Side-chain replacements in a minibinder against a DUF2442 protein

The target is a bacterial DUF2442 domain-containing protein.

Target sequence: MLSPHVVELEVQEPYKLWLRFDDGITGIVDLSDSAALGGVFAAWTDQDFWRSAHIVADSGAVAWGDGTEVDVCPQSLYLDVTGQSFDELSSEDLPAIAD

Starting binder sequence: SKKYREELIEKLKTLGRMMMKYGKLLPHAIIERYKELSVKALKEGMTEEIKEEFRELEEKVKERLENVPEAIKELEEIIKELVQ

All structures and binding outcomes here are computed predictions, and none comes from an assay.

The first round puts methionine in place of the binder's Lys24, and predicted affinity falls sharply relative to the starting design. In the first helix, lysine forms a salt bridge with the target's Asp80 and a hydrogen bond to the backbone of its Asp30. Methionine packs in the same area but makes neither bond, and a backbone hydrogen bond between binder Leu26 and target Cys73 also disappears. The site appears to need the charged tip, so lysine stays.

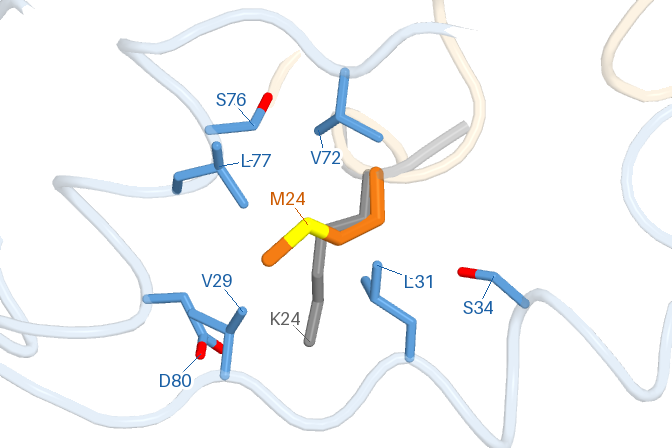
Methionine (orange) in place of Lys24 (gray), with target residues in blue, including Leu31, Ser76, Leu77 and Asp80. Only one of the repeated predictions is pictured each time, with dashes for its possible hydrogen bonds; the text goes by what most predictions agree on, which may be fewer bonds.

With methionine in place of Leu42, in the second helix, we would expect binding on par with the starting design. Leucine rests against the target's Ile97, whereas methionine finds no steady partner. That contact seems to matter little, and the replacement is not kept.

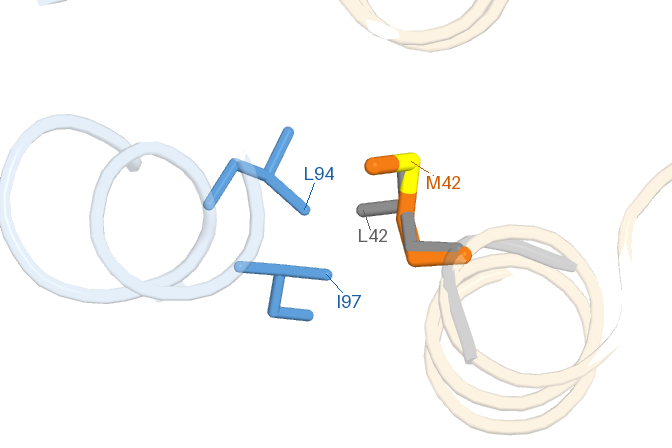
Methionine in place of Leu42, with target Leu94 and Ile97.

Leucines in place of both Ile9 and Arg17 have a strongly unfavorable effect on predicted binding. These first-helix residues had touched the target's Ala98 and Phe86 respectively, with arginine also pairing with its Asp87. The variant cannot be placed reliably on the target. Loss of the salt bridge is a plausible cause, though the replacements are not tested separately.

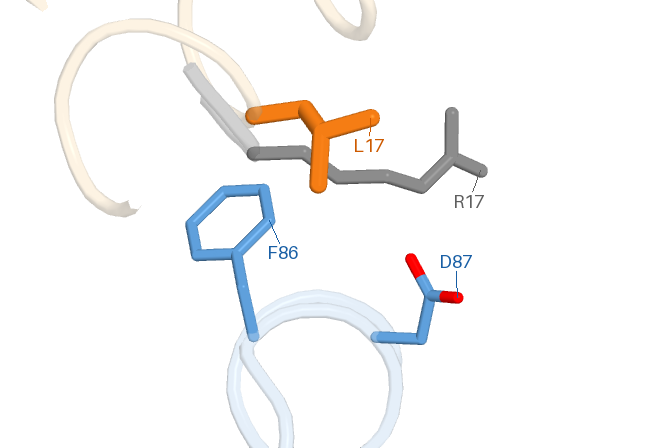
Leucine in place of Arg17, with target Phe86 and Asp87.

With methionine in place of Lys13, predicted binding rises. Lysine, in the first helix, lies against the target's Phe86 and Leu94 without forming a salt bridge. Methionine keeps those contacts and also reaches the target's Asp87 and Ser90. A flexible, uncharged chain probably suits this oily patch better, and the variant becomes the best design so far.

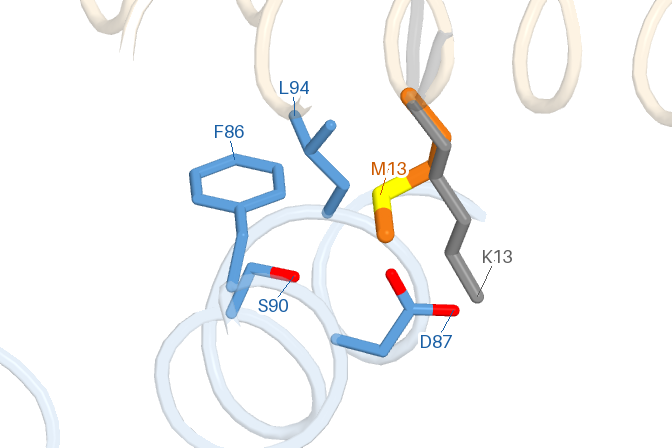
Methionine in place of Lys13, with target Phe86, Asp87, Ser90 and Leu94.

For lysine in place of Glu6 together with leucine in place of Lys35, predicted affinity stays level with the best design so far. Position 6, in the first helix, has no steady target contact either way. In the second helix, position 35 trades a glancing touch on the target's Ser3 and Gln75 for packing on its Met1, while contacts with its Ile97 and Ala98 lapse elsewhere. Neither replacement is kept.

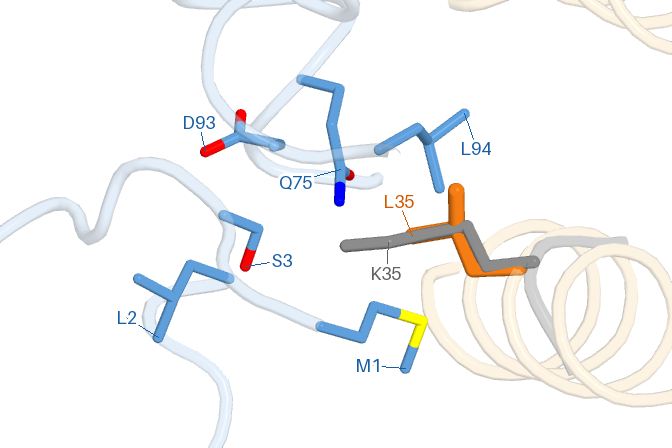
Leucine in place of Lys35, with target Met1, Leu2, Ser3 and Gln75.

With phenylalanine in place of Lys24, we would expect weaker binding than in the best design so far. The ring packs broadly, reaching the target's Val29, Leu31 and Leu77, but gives up the bonds to its Asp30 and Asp80. As with methionine, added packing apparently cannot repay the lost polar interactions.

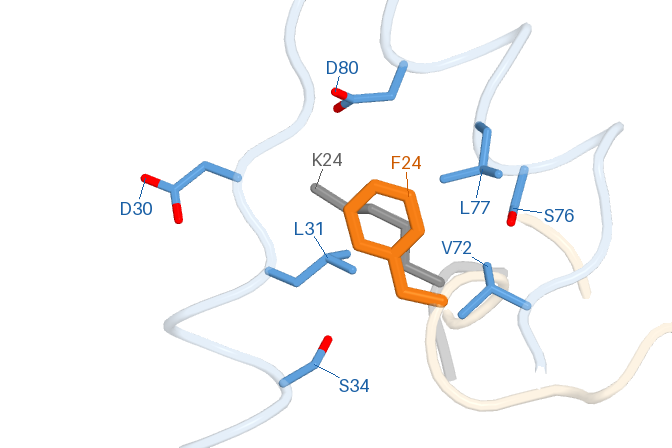
Phenylalanine in place of Lys24, with target Asp30, Leu31, Leu77 and Asp80.

Alanine in place of Met20, combined with valine in place of Ile31, is unfavorable for predicted binding. From the first helix, methionine spans the target's Gln75, Ser76, Leu79 and Phe86, of which alanine reaches only Phe86. Valine, in the second helix, holds the target's Cys73 but loses Gln75. Shortening both side chains probably leaves this surface underfilled.

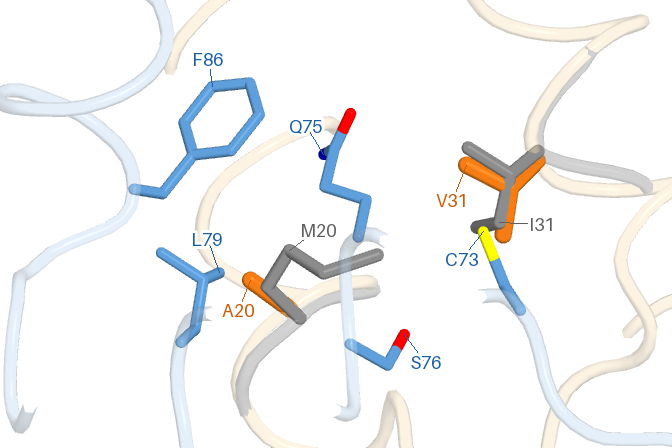
Alanine in place of Met20 and valine in place of Ile31, with target Cys73, Gln75, Leu79 and Phe86.

With tryptophan in place of Leu26 and tyrosine in place of Val68, predicted binding falls steeply. These loop positions retain their respective contacts, the backbone bond to the target's Cys73 and packing on its Leu37. However, binder Met20 loses target Gln75, and binder Leu25 loses target Ser34. The bulky rings may disturb the surrounding fit without gaining new partners.

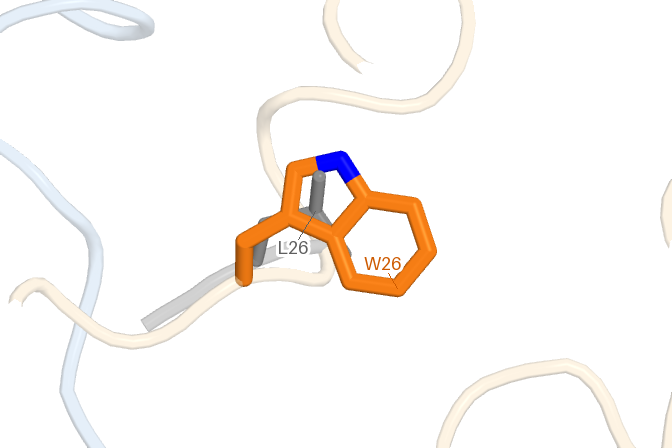
Tryptophan in place of Leu26, with no target residue near enough to be drawn.

For asparagine in place of His28, in the second helix, predicted affinity stays level. The backbone bond to the target's Asp71 and packing on its Ala61 survive, while a contact with its Cys73 replaces one with Ser59. Nearby backbone bonds from binder Gly23 and Leu26 lapse at no evident net cost. The site seems to tolerate a smaller polar residue, but histidine stays.

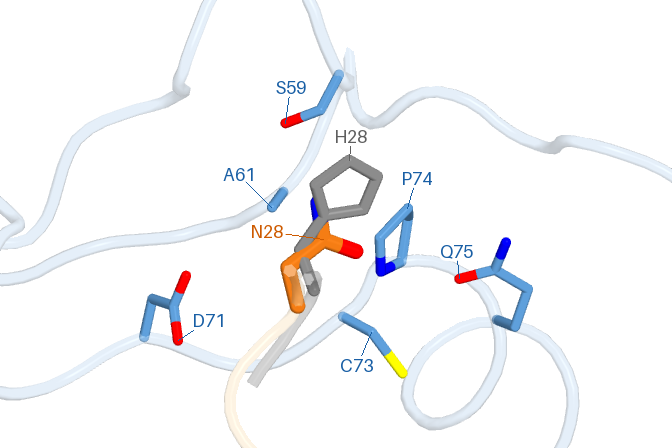
Asparagine in place of His28, with target Ser59, Ala61, Asp71 and Cys73.

With glutamate in place of Gly16 and tryptophan in place of Arg17, we would expect much weaker binding. No dependable arrangement of the complex emerges. Glycine had just grazed the target's Phe86, and the neighboring arginine had paired with its Asp87. Crowding, the lost salt bridge and a new negative charge near an acidic surface could all contribute.

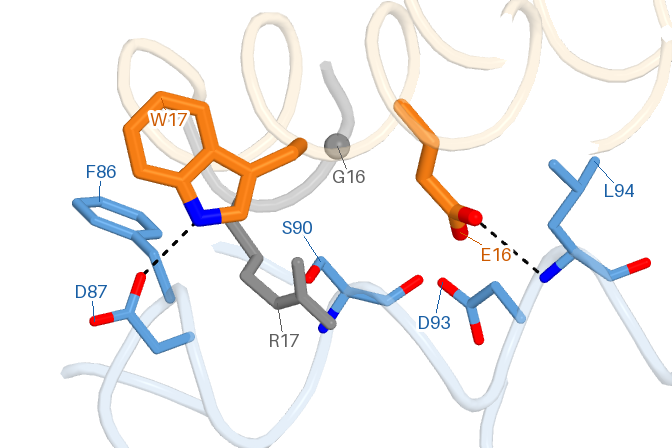
Glutamate in place of Gly16 and tryptophan in place of Arg17, with target Phe86, Asp87 and Asp93.

Glutamine in place of Arg17, along with histidine in place of Arg64, is strongly unfavorable for predicted binding. Arg64, in the third helix, had packed on the target's Val40, bonded to the backbone of its Glu69 and Asp71, and formed a salt bridge with Asp71. Neither new residue offers arginine's reach or reliable charge, and the binder's position becomes uncertain. This happens whenever Arg17 is replaced, although always alongside another change.

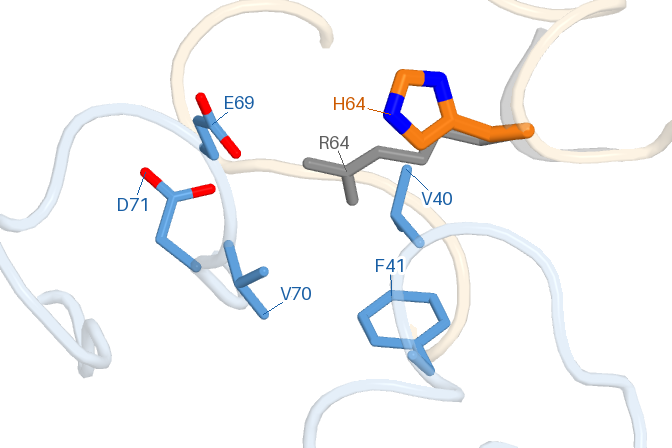
Histidine in place of Arg64, with target Val40, Glu69 and Asp71.

With phenylalanine in place of His28 and leucine in place of Arg64, predicted binding falls. Phenylalanine keeps the backbone bond to the target's Asp71 and exchanges its Ala61 for Pro74. Leucine makes no steady contact, and binder Arg5 and Ile9 lose the target's Ala98. Either replacement could account for the decline.

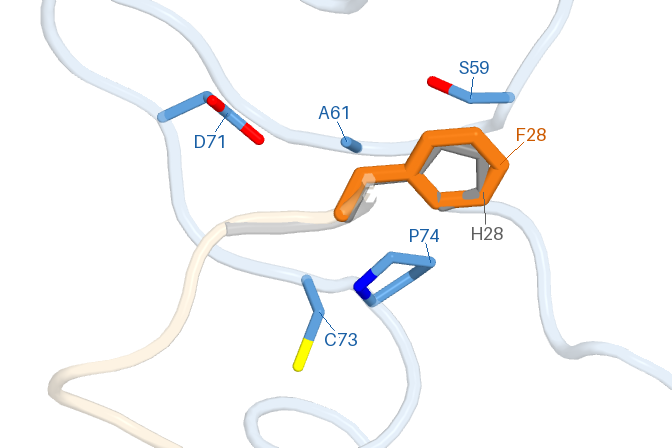
Phenylalanine in place of His28, with target Ser59, Ala61, Asp71 and Pro74.

For tyrosine in place of Leu42 with glutamate in place of Arg64, predicted affinity falls sharply. Tyrosine still packs on the target's Ile97. Glutamate only brushes its Val40 and brings negative charge toward its Glu69 and Asp71. Repulsion is a reasonable inference, though a cost from tyrosine cannot be excluded.

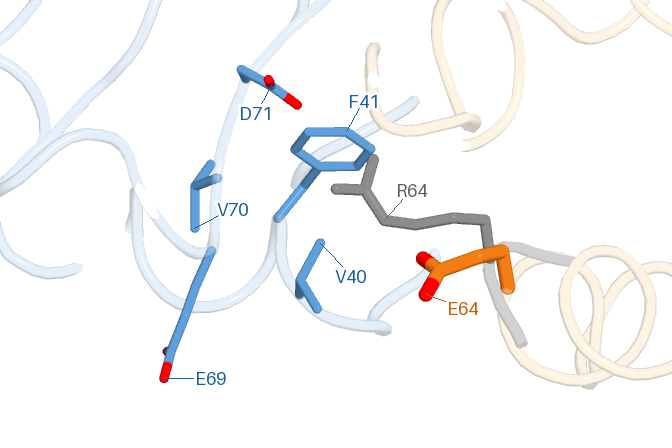
Glutamate in place of Arg64, with target Val40, Glu69 and Asp71.

With asparagine in place of Ile31 and arginine in place of Lys35, we would expect far weaker binding. Asparagine stays on the target's Cys73 and hydrogen-bonds to its Gln75, while arginine gains a salt bridge with its Asp93. These contacts do not explain the drop. One possibility is the cost of burying a polar amide where isoleucine had packed.

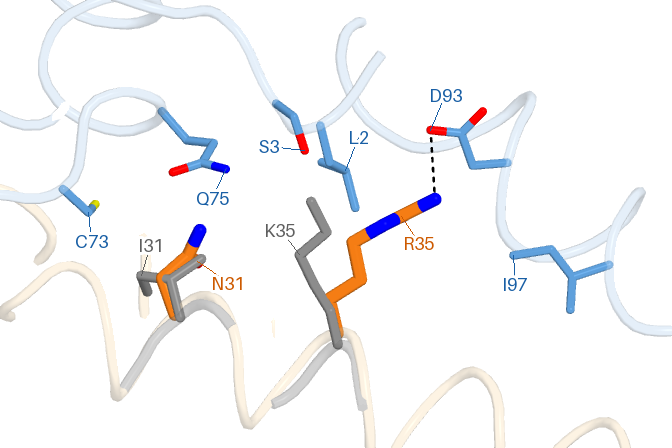
Asparagine in place of Ile31 and arginine in place of Lys35, with target Cys73, Gln75 and Asp93.

Lysine in place of Gly16 is strongly unfavorable for predicted binding, and the variant has no reliable placement on the target. Here the replacement acts alone. Since the glutamate variant behaves similarly despite its opposite charge, the likely problem is a lack of room beside the target's Phe86.

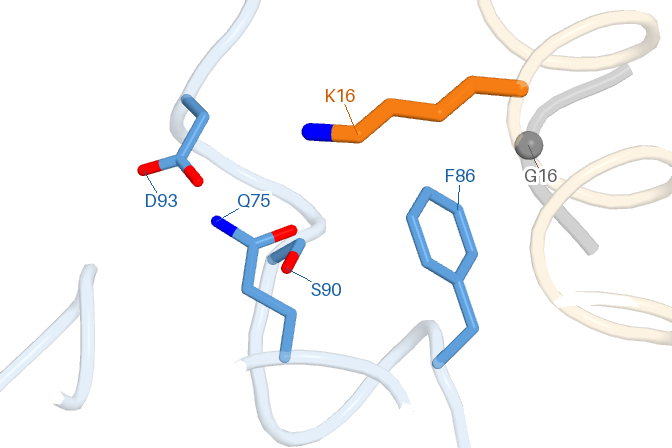
Lysine in place of Gly16, with target Gln75, Phe86, Ser90 and Asp93.

With lysine in place of Glu6 and valine in place of Ile31, predicted binding rises. Valine preserves the packing on the target's Cys73 and Gln75, and lysine has no steady partner, so contacts leave the gain unexplained. Added positive charge may suit this acidic target. Both replacements enter the best design so far, which suggests that alanine at position 20 was the liability in the earlier pairing with valine.

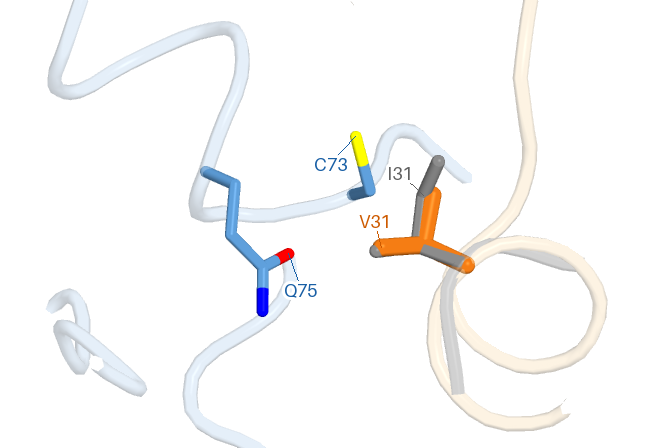
Valine in place of Ile31, with target Cys73 and Gln75.

For histidine in place of Ile9 together with leucine in place of Lys35, predicted affinity rises again. Isoleucine had only grazed the target's Leu94, whereas histidine hydrogen-bonds to the backbone of its Leu94 and Pro95 and packs along Pro95, Ala96 and Ile97. Leucine leaves the target's Met1 and Ser3 for its Leu2 and Leu94, and binder Lys2 gains backbone bonds to target Ala98 and Asp99. Together the replacements appear to secure the target's tail, and both are carried forward.

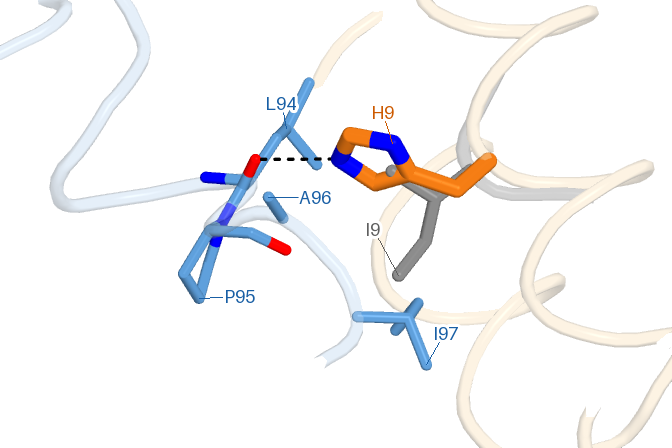
Histidine in place of Ile9, with target Leu94, Pro95, Ala96 and Ile97.

With isoleucine in place of Leu26 and leucine in place of Arg64, we would expect weaker binding than in the best design so far. The loop keeps its backbone bond to the target's Cys73, but position 64 loses its hold on the target's Val40, Glu69 and Asp71. That loss is the visible explanation, though isoleucine's branching may also strain the loop.

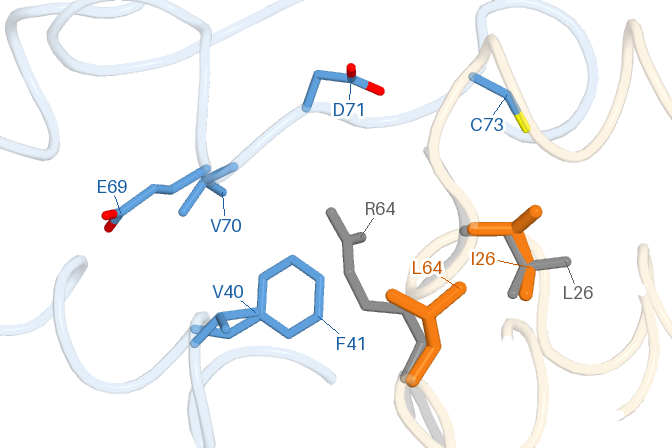
Isoleucine in place of Leu26 and leucine in place of Arg64, with target Val40, Glu69, Asp71 and Cys73.

Lysine in place of Val39, paired with leucine in place of Arg64, is neutral for predicted binding. Position 64 again loses its contacts. In the second helix, however, lysine forms a salt bridge with the target's Asp93, which valine had scarcely reached. One interaction may offset the other, and neither replacement is kept.

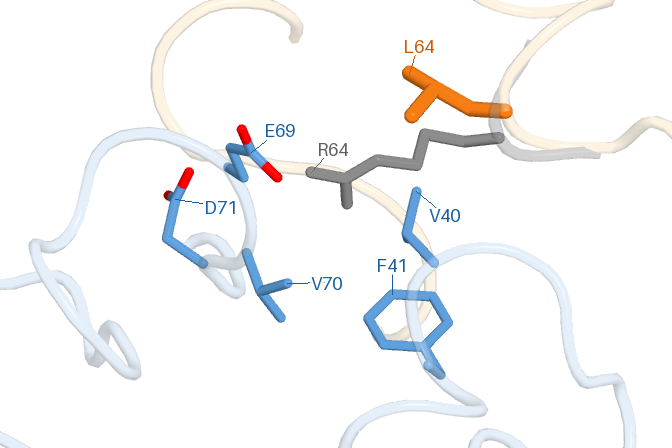
Leucine in place of Arg64, with target Val40, Glu69 and Asp71.

The best design overall carries Lys6, His9, Met13, Val31 and Leu35, and is predicted to bind far better than the starting design. Its interface is modelled with confidence, and binder Lys6 now packs on target Ile97 and forms a salt bridge with target Asp99.

Final binder sequence: SKKYRKELHEKLMTLGRMMMKYGKLLPHAIVERYLELSVKALKEGMTEEIKEEFRELEEKVKERLENVPEAIKELEEIIKELVQ

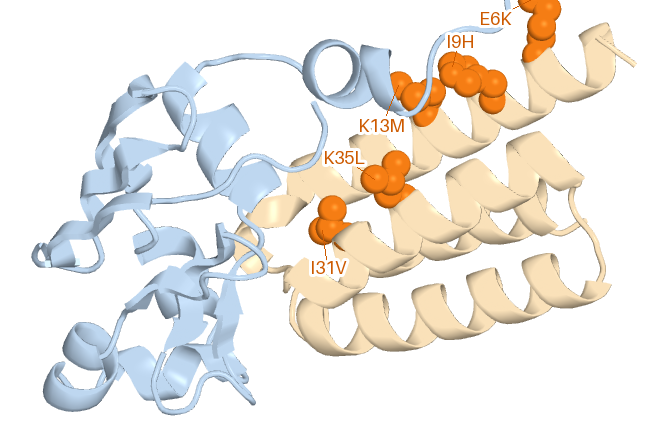
The whole final complex, with the target pale blue, the binder pale orange and the side chains that differ from the start as orange spheres.

The predictions favor a binder that meets this target's acidic residues with well-placed positive charges. Lys24 facing target Asp80 has the clearest support, followed by Arg17 facing target Asp87. Arg64 at target Asp71 appears useful, though its loss can perhaps be offset. Among these charges, the predictions favor nonpolar packing: methionines at binder positions 13 and 20 around target Phe86, and a compact aliphatic residue at 31 against target Cys73. At the target's tail they favor His9, which can both pack and hydrogen-bond, in combination with Leu35.

The predictions also favor keeping glycine at binder position 16. They weigh against nonpolar residues at 24 and, from paired replacements only, against losing Arg17, shrinking Met20, placing an acid at 64 or an amide at 31, and putting bulky rings at loop positions 26 and 68.